# Design review of an antibody Fv against a Cuniculiplasma ABM domain protein

The target was an ABM domain-containing protein from the archaeon Cuniculiplasma, possibly a single domain of the full protein. The site combined a helical face, several strand residues and a long loop.

Target sequence: MIVVENRIRVSKDFRNEFEERFKNRQSNLKKFNGFVRNYILKPTGTDDEYVVMTLWESRKDFDSWTDSADFKESHSMPMPQGSILDRPVLKIHEVIQEI

Starting antibody Fv: VH: EVQLVESGGGLVQPGGSLRLSCAASGFTFSDSNMHWVRQATGKGLEWVSGIYSSGFTEYPDSVKGRFTISRENAKNSLYLQMNSLRAGDTAVYYCARLETNFFDGSDRLSVWGQGTTVTVSS VL: DIQMTQSPSTLSASVGDRVTITCRASQSIVDKLAWYQQKPGKAPKLLIYKANKLASGVPSRFSGSGSGTEFTLTISSLQPDDFATYYCKQSYPGDTFGQGTKVEIK

In silico complex, binder last:
């Protein structure tokens, strides 16, 4: 099982609009083999980093999703003007323990 | 047809300034991410700047503070303002469209212009 | 800064040969690697992205592999059109090209 984290620093003035994009943007993640769970993590305190965290049974399952037409269509929208503070960072980790 | 055409290259003295332009056609420019990449004669490729549809800009340390990337979406135009030019800035300068998949992290320079030559010489 | 080191710097080969070019990153870039082909006096052309994805219109004799710090570009059967210089490029914070590998006719 892997954890995929997309880390995005979002301008404070844009936080509400950024969060609305996820509410209004439906993902068909549940129909893809190996999908486990998805979390959208909001920063706390003075941090400005959001994390889109998705769990997959394998790296191959994740790659199959990112190669799909559904993924390309749902992720083709440009980032709004002034919305991000840095280039987003993608991290992938293996889960070695779950309790 | 997607096209990128650079212009504004030329001969300039050290310490001088030059502004490069890149005219885009065949795609929605305002949605695009754009890079400048340079190549000195007989040398490899070097990234020199990027600008994103979000307005975010990036520079390597070698040009930070001297080069400014900008865009005019209404004119489908990308610019590179180069100040305090040095002999080491002599190169062919390419504009390129960066295709970004924001959520899988894949990036690629899928479309390139033909380049414009900048020569910094006294 | 992430440094990208290609090997070999120059490679001599004949039409029909299998050619392998390697690219090493100074730290892990996961799969954020692209390969470009450049002929003299021309702009670079995208071949491979995301380590192993073939760009549109690129012949299937080109393939990419690797992840982390070690990556390869393979040409399964070298053609006359393939004599060129090849660059790897990382896009994991920053943007860095390798120094290039020139593939020459033997």

Residues are numbered sequentially along each chain, and binder residues carry the label VH or VL. All structures were computed, and every verdict rests on a prediction of the interface rather than a measured affinity.

In the starting model, CDR-H2 lay along the target loop running from Met77 to Pro88, whose Arg87 was contacted by both antibody chains. CDR-H3 reached target Phe22, Phe71 and His75, while VL formed salt bridges with target Arg59, Asp63 and Asp67. Each step was made on the best design so far, called the baseline, and compared with it.

## Step 1: VH Phe102→Met

Applied to this binder, VH Phe102→Met was predicted to be detrimental to binding. This CDR-H3 phenylalanine had rested against target Ile8, Met79 and Pro88, with its backbone hydrogen-bonded to Asn6. The variant could not be placed reliably on the target. Methionine is also hydrophobic, but its flexible chain may have been a poor replacement for a broad, rigid ring.

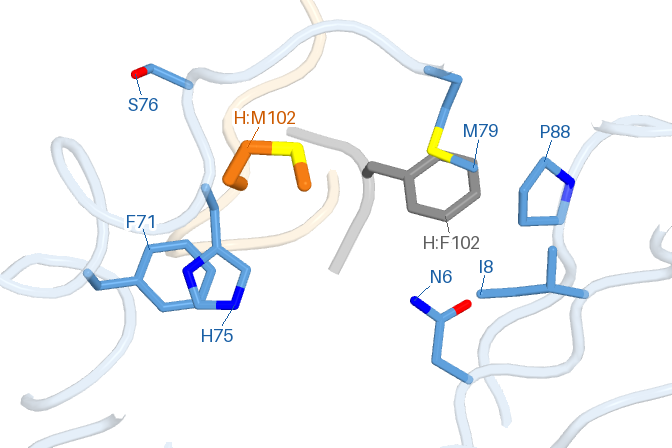
VH Phe102→Met overlaid on the baseline pose near target Asn6, Ile8, Met79 and Pro88, with the old side chain gray, the new one orange and target residues blue. These views use one predicted model apiece and draw its polar contacts as dashes; only those that persist from model to model count as bonds in the text.

## Step 2: VH Ser53→Tyr + VL Asp95→Gln

When VH Ser53→Tyr + VL Asp95→Gln was modeled, the complex was destabilized. The CDR-H2 serine had only grazed target Pro78, Met79 and Gln81, while the CDR-L3 aspartate had formed a salt bridge with target Arg87. No dependable pose emerged. Tyrosine may have crowded the loop, and neutral glutamine cannot form a salt bridge, but the two effects were not separated.

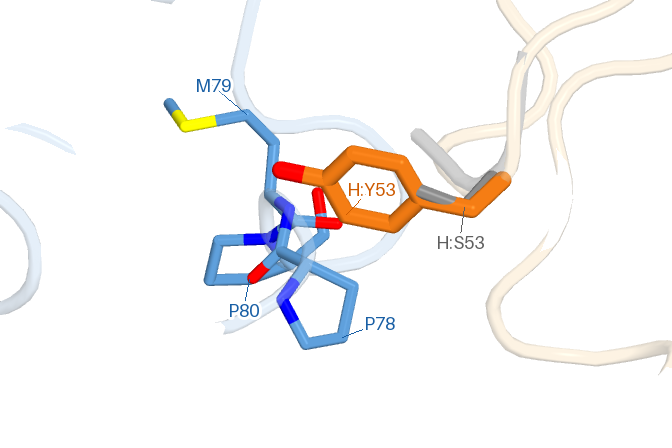
VH Ser53→Tyr overlaid on the baseline pose beside target Pro78, Met79 and Pro80.

## Step 3: VL Ser91→Trp

The VL Ser91→Trp variant was compared with the baseline, and its predicted binding was judged worse. This CDR-L3 serine had hydrogen-bonded to target Arg87 through its backbone. The variant's placement was uncertain, but a bulky indole plausibly lacked room among the residues gathered around that arginine.

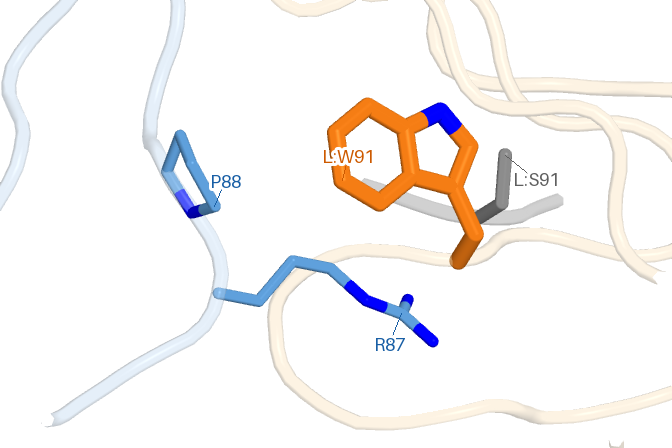
VL Ser91→Trp with target Arg87 and Pro88.

## Step 4: VH Asp31→Glu + VL Tyr92→Phe

Relative to the baseline, VH Asp31→Glu + VL Tyr92→Phe was expected to weaken binding. The CDR-H1 aspartate had leaned on target Pro78, and the CDR-L3 tyrosine had brushed target Val89, Leu90 and Lys91. Both substitutions were conservative, adding a methylene and removing a hydroxyl, yet the pair gave no trustworthy pose. These modest contacts did not explain the loss.

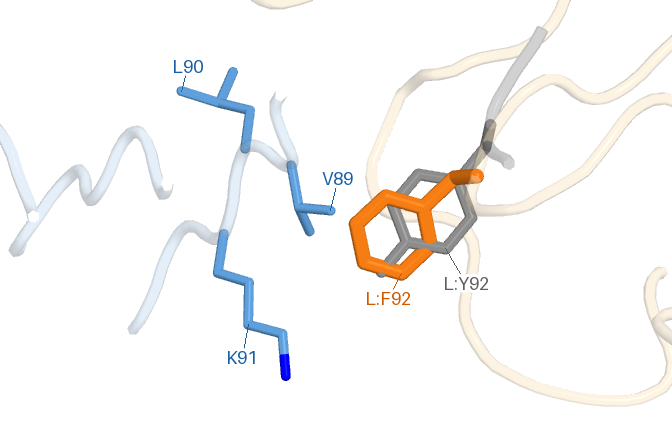
VL Tyr92→Phe beside target Val89, Leu90 and Lys91.

## Step 5: VH Asp31→Leu

The prediction for VH Asp31→Leu was a probable impairment. Leucine might seem a natural partner for target Pro78, the aspartate's only contact, but the variant found no well-defined position. One possibility is that this spot was too exposed to solvent to reward a hydrophobic side chain.

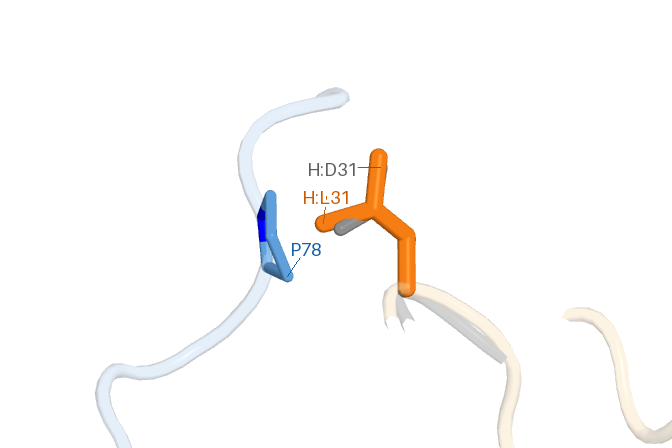
VH Asp31→Leu overlaid on the baseline pose next to target Pro78.

## Step 6: VH Asp31→Asn + VH Phe103→Tyr

VH Asp31→Asn + VH Phe103→Tyr was predicted to harm binding. The first substitution removed a charge beside target Pro78. The second added a hydroxyl to a CDR-H3 ring nestled against target Phe22, Phe71 and His75. The resulting geometry was unreliable. Burying a hydroxyl can be costly, but all three variants that replaced VH Asp31 had fallen behind, so the tyrosine could not be singled out.

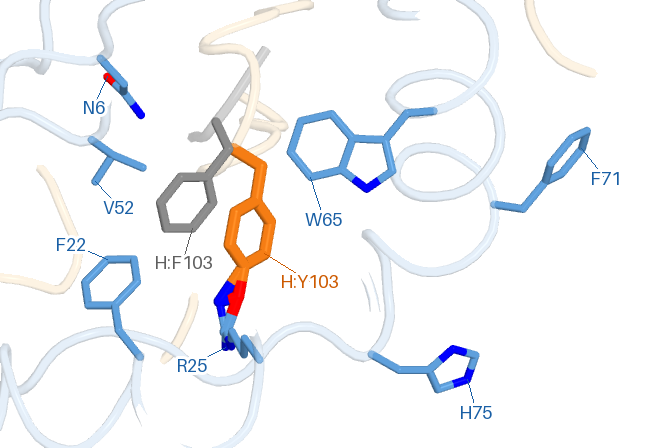
VH Phe103→Tyr among target residues including Phe22, Trp65, Phe71 and His75.

## Step 7: VH Ser54→Gly

When VH Ser54→Gly was modeled, the complex became less stable. This CDR-H2 serine had contacted target Ile84 and shared a backbone-to-backbone hydrogen bond with target Gly82. The variant had no clear binding mode. Glycine can make the same backbone bond, so lost side-chain contact or a looser loop seemed the likelier cause.

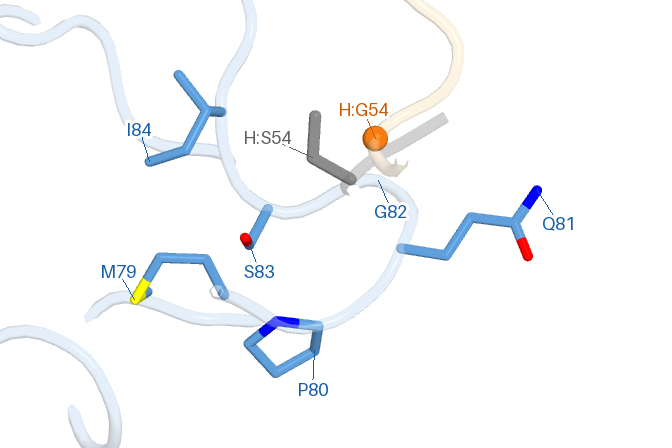
VH Ser54→Gly beside the target loop from Met79 to Ile84.

## Step 8: VH Ser54→Thr + VH Phe102→Pro

Assessed against the baseline, VH Ser54→Thr + VH Phe102→Pro was judged worse in predicted binding. Threonine added a branch beside the bond to target Gly82. Proline removed the ring that had met target Ile8, Met79 and Pro88, and constrained the backbone that had bonded to Asn6. Either could have contributed, and the model was too uncertain to show new contacts. The starting design remained the baseline.

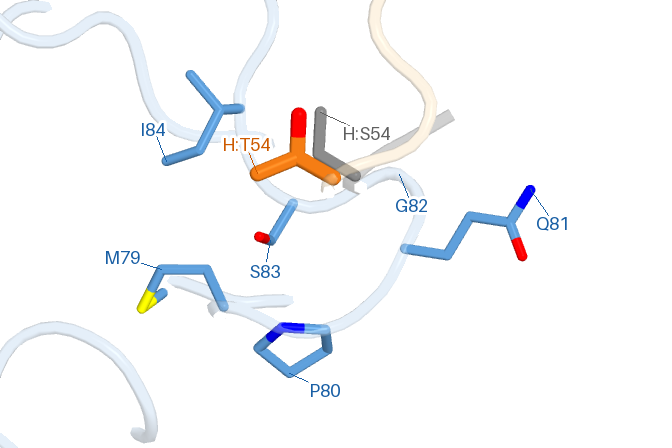
VH Ser54→Thr with target residues Met79 through Ile84.

## Step 9: VH Ser54→Glu

Relative to the baseline, VH Ser54→Glu was expected to benefit binding greatly. Glutamate kept the backbone bond to target Gly82 and the contact with Ile84. It also lay against target Met79 and hydrogen-bonded to that residue's backbone. Nearby, VH Tyr52 and VH Glu58 gained packing against target Arg87, and VH Phe56 against target Ile84, although VL Gly94 lost its backbone bond to the arginine.

Glutamate formed no salt bridge here, so its advantage probably lay in reach: its methylenes could pack along the loop while its carboxylate accepted a hydrogen bond. Glycine, serine and threonine are all shorter. This variant became the baseline.

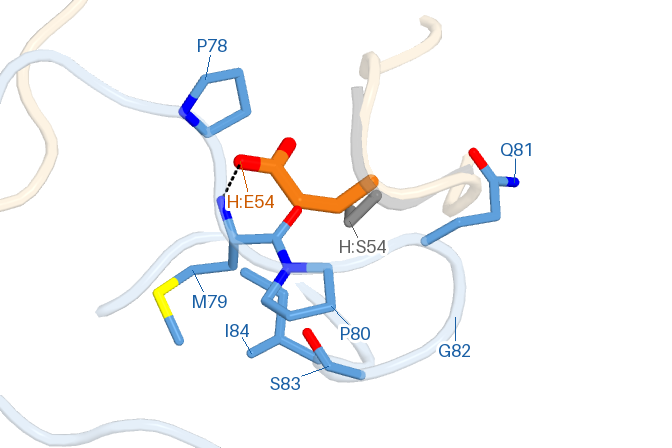
VH Ser54→Glu beside the target loop, including Met79, Gly82 and Ile84.

## Step 10: VH Ser53→Asp + VL Val30→Thr

For VH Ser53→Asp + VL Val30→Thr, the prediction was a large impairment. The serine had lightly touched target Pro78 and Gln81, and the CDR-L1 valine had sat against target Ile92. The variant could not be positioned with confidence. A second carboxylate next to VH Glu54 may have been unfavorable, as may a hydroxyl at a hydrophobic contact.

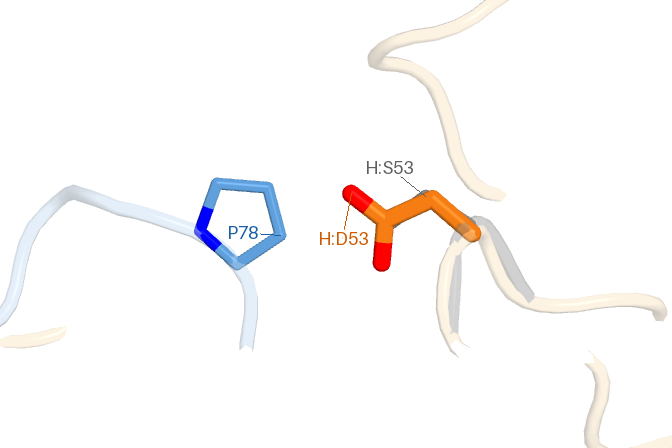
VH Ser53→Asp overlaid on the baseline pose near target Pro78.

## Step 11: VH Phe56→Tyr

Applied to this binder, VH Phe56→Tyr was predicted to be severely detrimental. The CDR-H2 phenylalanine had spanned target Ile84, Leu85, Asp86 and Arg87. A single added hydroxyl left no credible pose, suggesting that the tip of the ring had little spare room or no suitable hydrogen-bond partner.

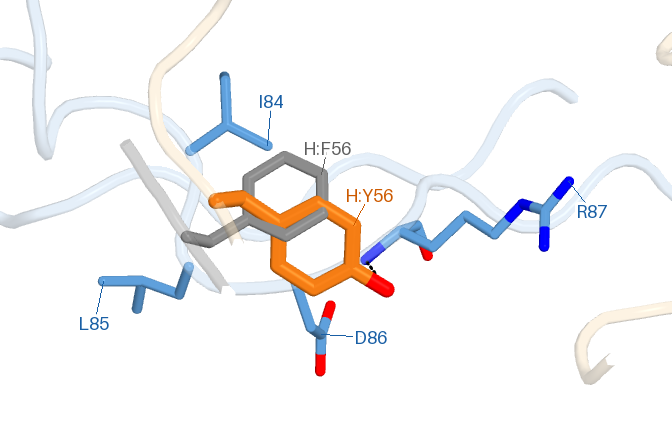
VH Phe56→Tyr with target Ile84, Leu85, Asp86 and Arg87.

## Step 12: VH Phe56→Ile + VL Asp95→Ser

When VH Phe56→Ile + VL Asp95→Ser was modeled, the complex was greatly destabilized. The pair removed both the flat ring along target Ile84 to Arg87 and a salt bridge to that arginine, and the new arrangement was unresolved. Each position had figured in an earlier loss, so both substitutions may have mattered.

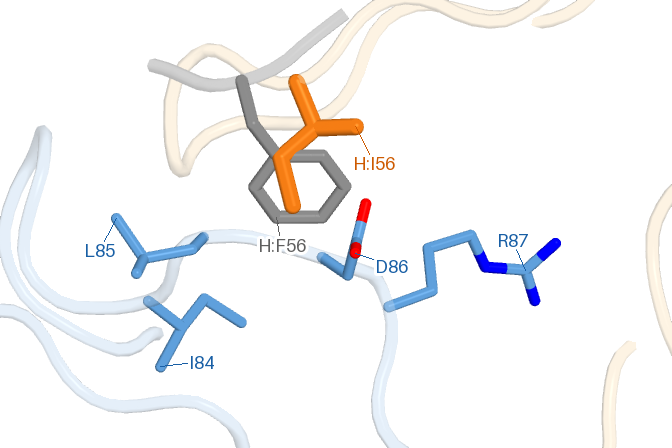
VH Phe56→Ile beside target residues Ile84 through Arg87.

## Step 13: VH Asp107→Tyr + VL Asp95→Glu

The VH Asp107→Tyr + VL Asp95→Glu variant was weighed against the baseline, and its predicted binding was judged better. Both aspartates had formed salt bridges with target Arg87. Afterward, VL Glu95 maintained one bridge while VH Tyr107, in CDR-H3, packed against the arginine. VL Ser91 and VL Gly94 picked up backbone hydrogen bonds to it as well. VH Tyr52 lost its packing there, and VH Phe103 lost a contact with target Asn6.

With VH Glu58 also nearby, the arginine may have had enough negative partners for an aromatic face to be more useful than a third carboxylate. Neither substitution was tested alone, and both were carried into the new baseline.

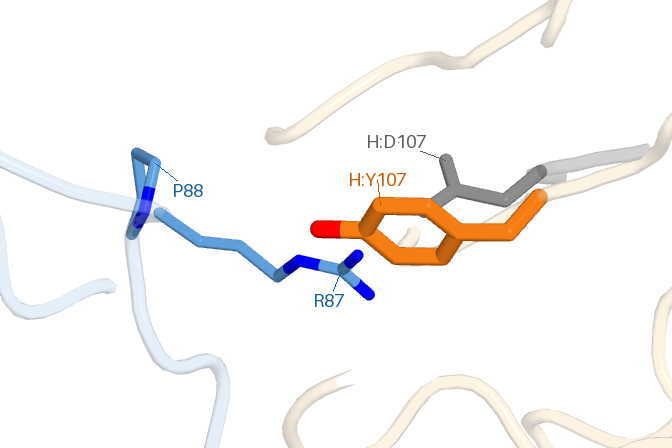
VH Asp107→Tyr with target Arg87 and Pro88.

## Step 14: VL Ser91→Lys + VL Gly94→Arg

Relative to the baseline, VL Ser91→Lys + VL Gly94→Arg was expected to weaken binding sharply. Both original CDR-L3 residues had held target Arg87 through their backbones. The variant yielded no convincing complex. Two long, positive side chains could have repelled the arginine or crowded it, and the loop may also have needed glycine's conformational freedom.

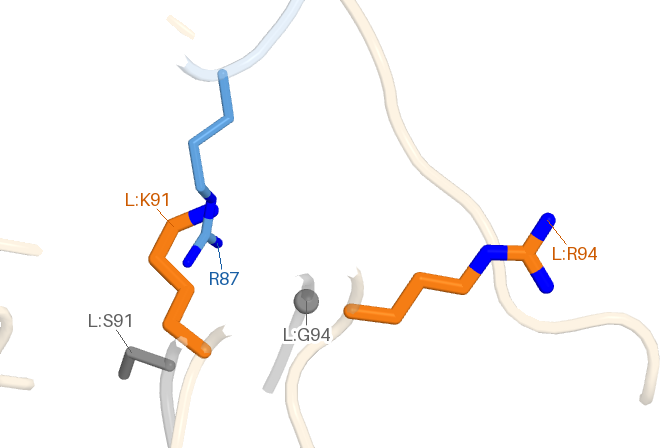
VL Ser91→Lys + VL Gly94→Arg overlaid on the baseline pose around target Arg87.

## Step 15: VH Ser53→Ala + VL Val30→Ile

The prediction for VH Ser53→Ala + VL Val30→Ile was a probable improvement. In the baseline, the serine had only skimmed target Pro78 and Gln81, and the valine had just reached target Arg59 and Ile92. Alanine now settled against target Pro78, as did neighboring VH Glu54, while isoleucine packed against target Lys91.

Small increases in hydrophobicity seemed to suit the proline ring and the aliphatic stem of the lysine, though each substitution's share was unknown. The pair was kept, forming the new baseline.

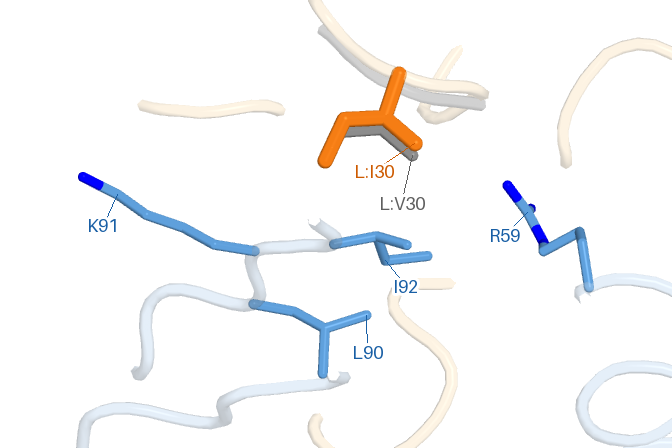
VL Val30→Ile with target Arg59, Leu90, Lys91 and Ile92.

## Step 16: VH Tyr52→Phe

Applied to this binder, VH Tyr52→Phe was predicted to be roughly neutral for binding. The CDR-H2 tyrosine had hydrogen-bonded to target Arg87, whereas phenylalanine made only glancing contact. The bond appeared dispensable, perhaps because the arginine had several other partners. The baseline kept its tyrosine.

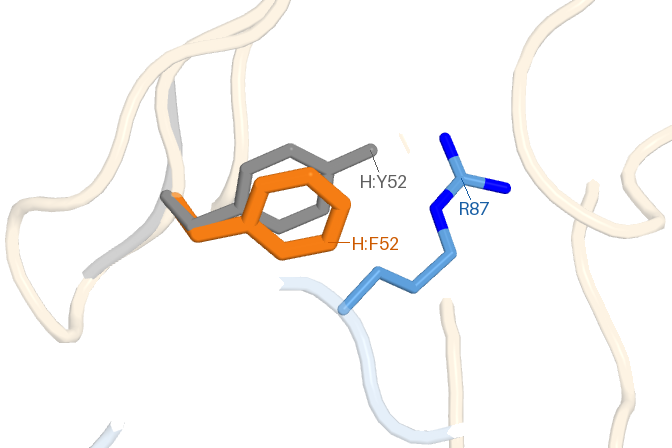
VH Tyr52→Phe next to target Arg87.

## Step 17: VH Phe102→Ile + VL Ala55→Gln

When VH Phe102→Ile + VL Ala55→Gln was modeled, the complex was destabilized. Isoleucine preserved the backbone bond to target Asn6 and the packing against Pro88, and VL position 55, in CDR-L2, had no consistent target contact in either form. Elsewhere, VL Lys50 gained a hydrogen bond to target Thr66 and VL Tyr92 gained one to the backbone of target Leu90, but VL Asp31 came close to the like-charged target Asp63.

That repulsion or the missing ring may have outweighed the gains, although the contacts gave no clear answer. The pair was not kept.

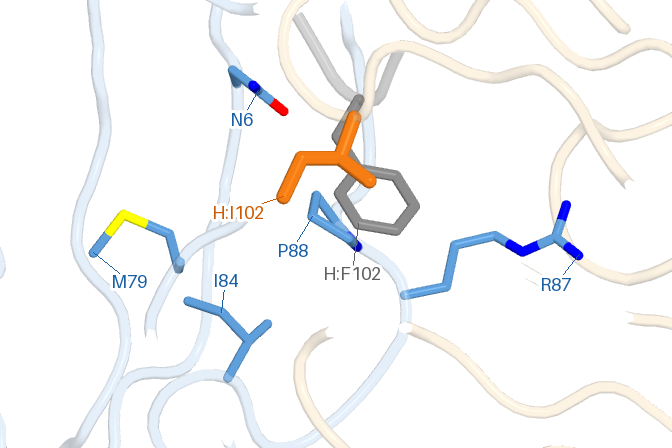
VH Phe102→Ile among target Asn6, Met79, Ile84, Arg87 and Pro88.

## The final design

The best design was the baseline from step 15, and its predicted binding was far better than that of the start. It carried VH Ser53→Ala + VH Ser54→Glu + VH Asp107→Tyr + VL Val30→Ile + VL Asp95→Glu, and its interface was modeled with confidence.

Final sequences: VH: EVQLVESGGGLVQPGGSLRLSCAASGFTFSDSNMHWVRQATGKGLEWVSGIYAEGFTEYPDSVKGRFTISRENAKNSLYLQMNSLRAGDTAVYYCARLETNFFDGSYRLSVWGQGTTVTVSS VL: DIQMTQSPSTLSASVGDRVTITCRASQSIIDKLAWYQQKPGKAPKLLIYKANKLASGVPSRFSGSGSGTEFTLTISSLQPDDFATYYCKQSYPGETFGQGTKVEIK

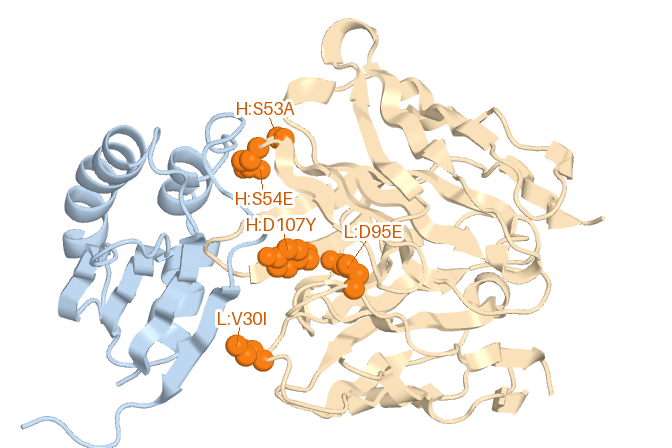
The whole final complex, with the target pale blue, the binder pale orange and the side chains that differ from the start as orange spheres.

## What this target wants from a binder

The predictions favored a close fit between CDR-H2 and the target loop from Pro78 to Arg87. The clearest gain came from glutamate at VH 54, which reached the backbone of target Met79 while keeping the bond to Gly82. Phenylalanine was preferred at VH 56, where even tyrosine was very costly. Alanine at VH 53 and isoleucine at VL 30 were favored together, whereas pairs that put tyrosine or aspartate at VH 53 lost ground.

Around target Arg87, the favored arrangement combined carboxylates at VH 58 and VL 95, an aromatic ring at VH 107 and a backbone bond from a small residue at VL 91. Variants that neutralized VL 95, enlarged VL 91 or added positive charge to CDR-L3 all fared worse, though most carried two substitutions. The hydroxyl of VH Tyr52 appeared optional.

The best model also kept phenylalanines at VH 102 and VH 103 against target Ile8, Phe22, Phe71, His75 and Pro88, and aspartate at VH 31 beside target Pro78. Every variant that replaced one of these was predicted to bind less well. The salt bridges from VL Asp31 to target Arg59 and from VL Lys53 to target Asp67 were present in both the starting and final models, but their importance was never tested directly.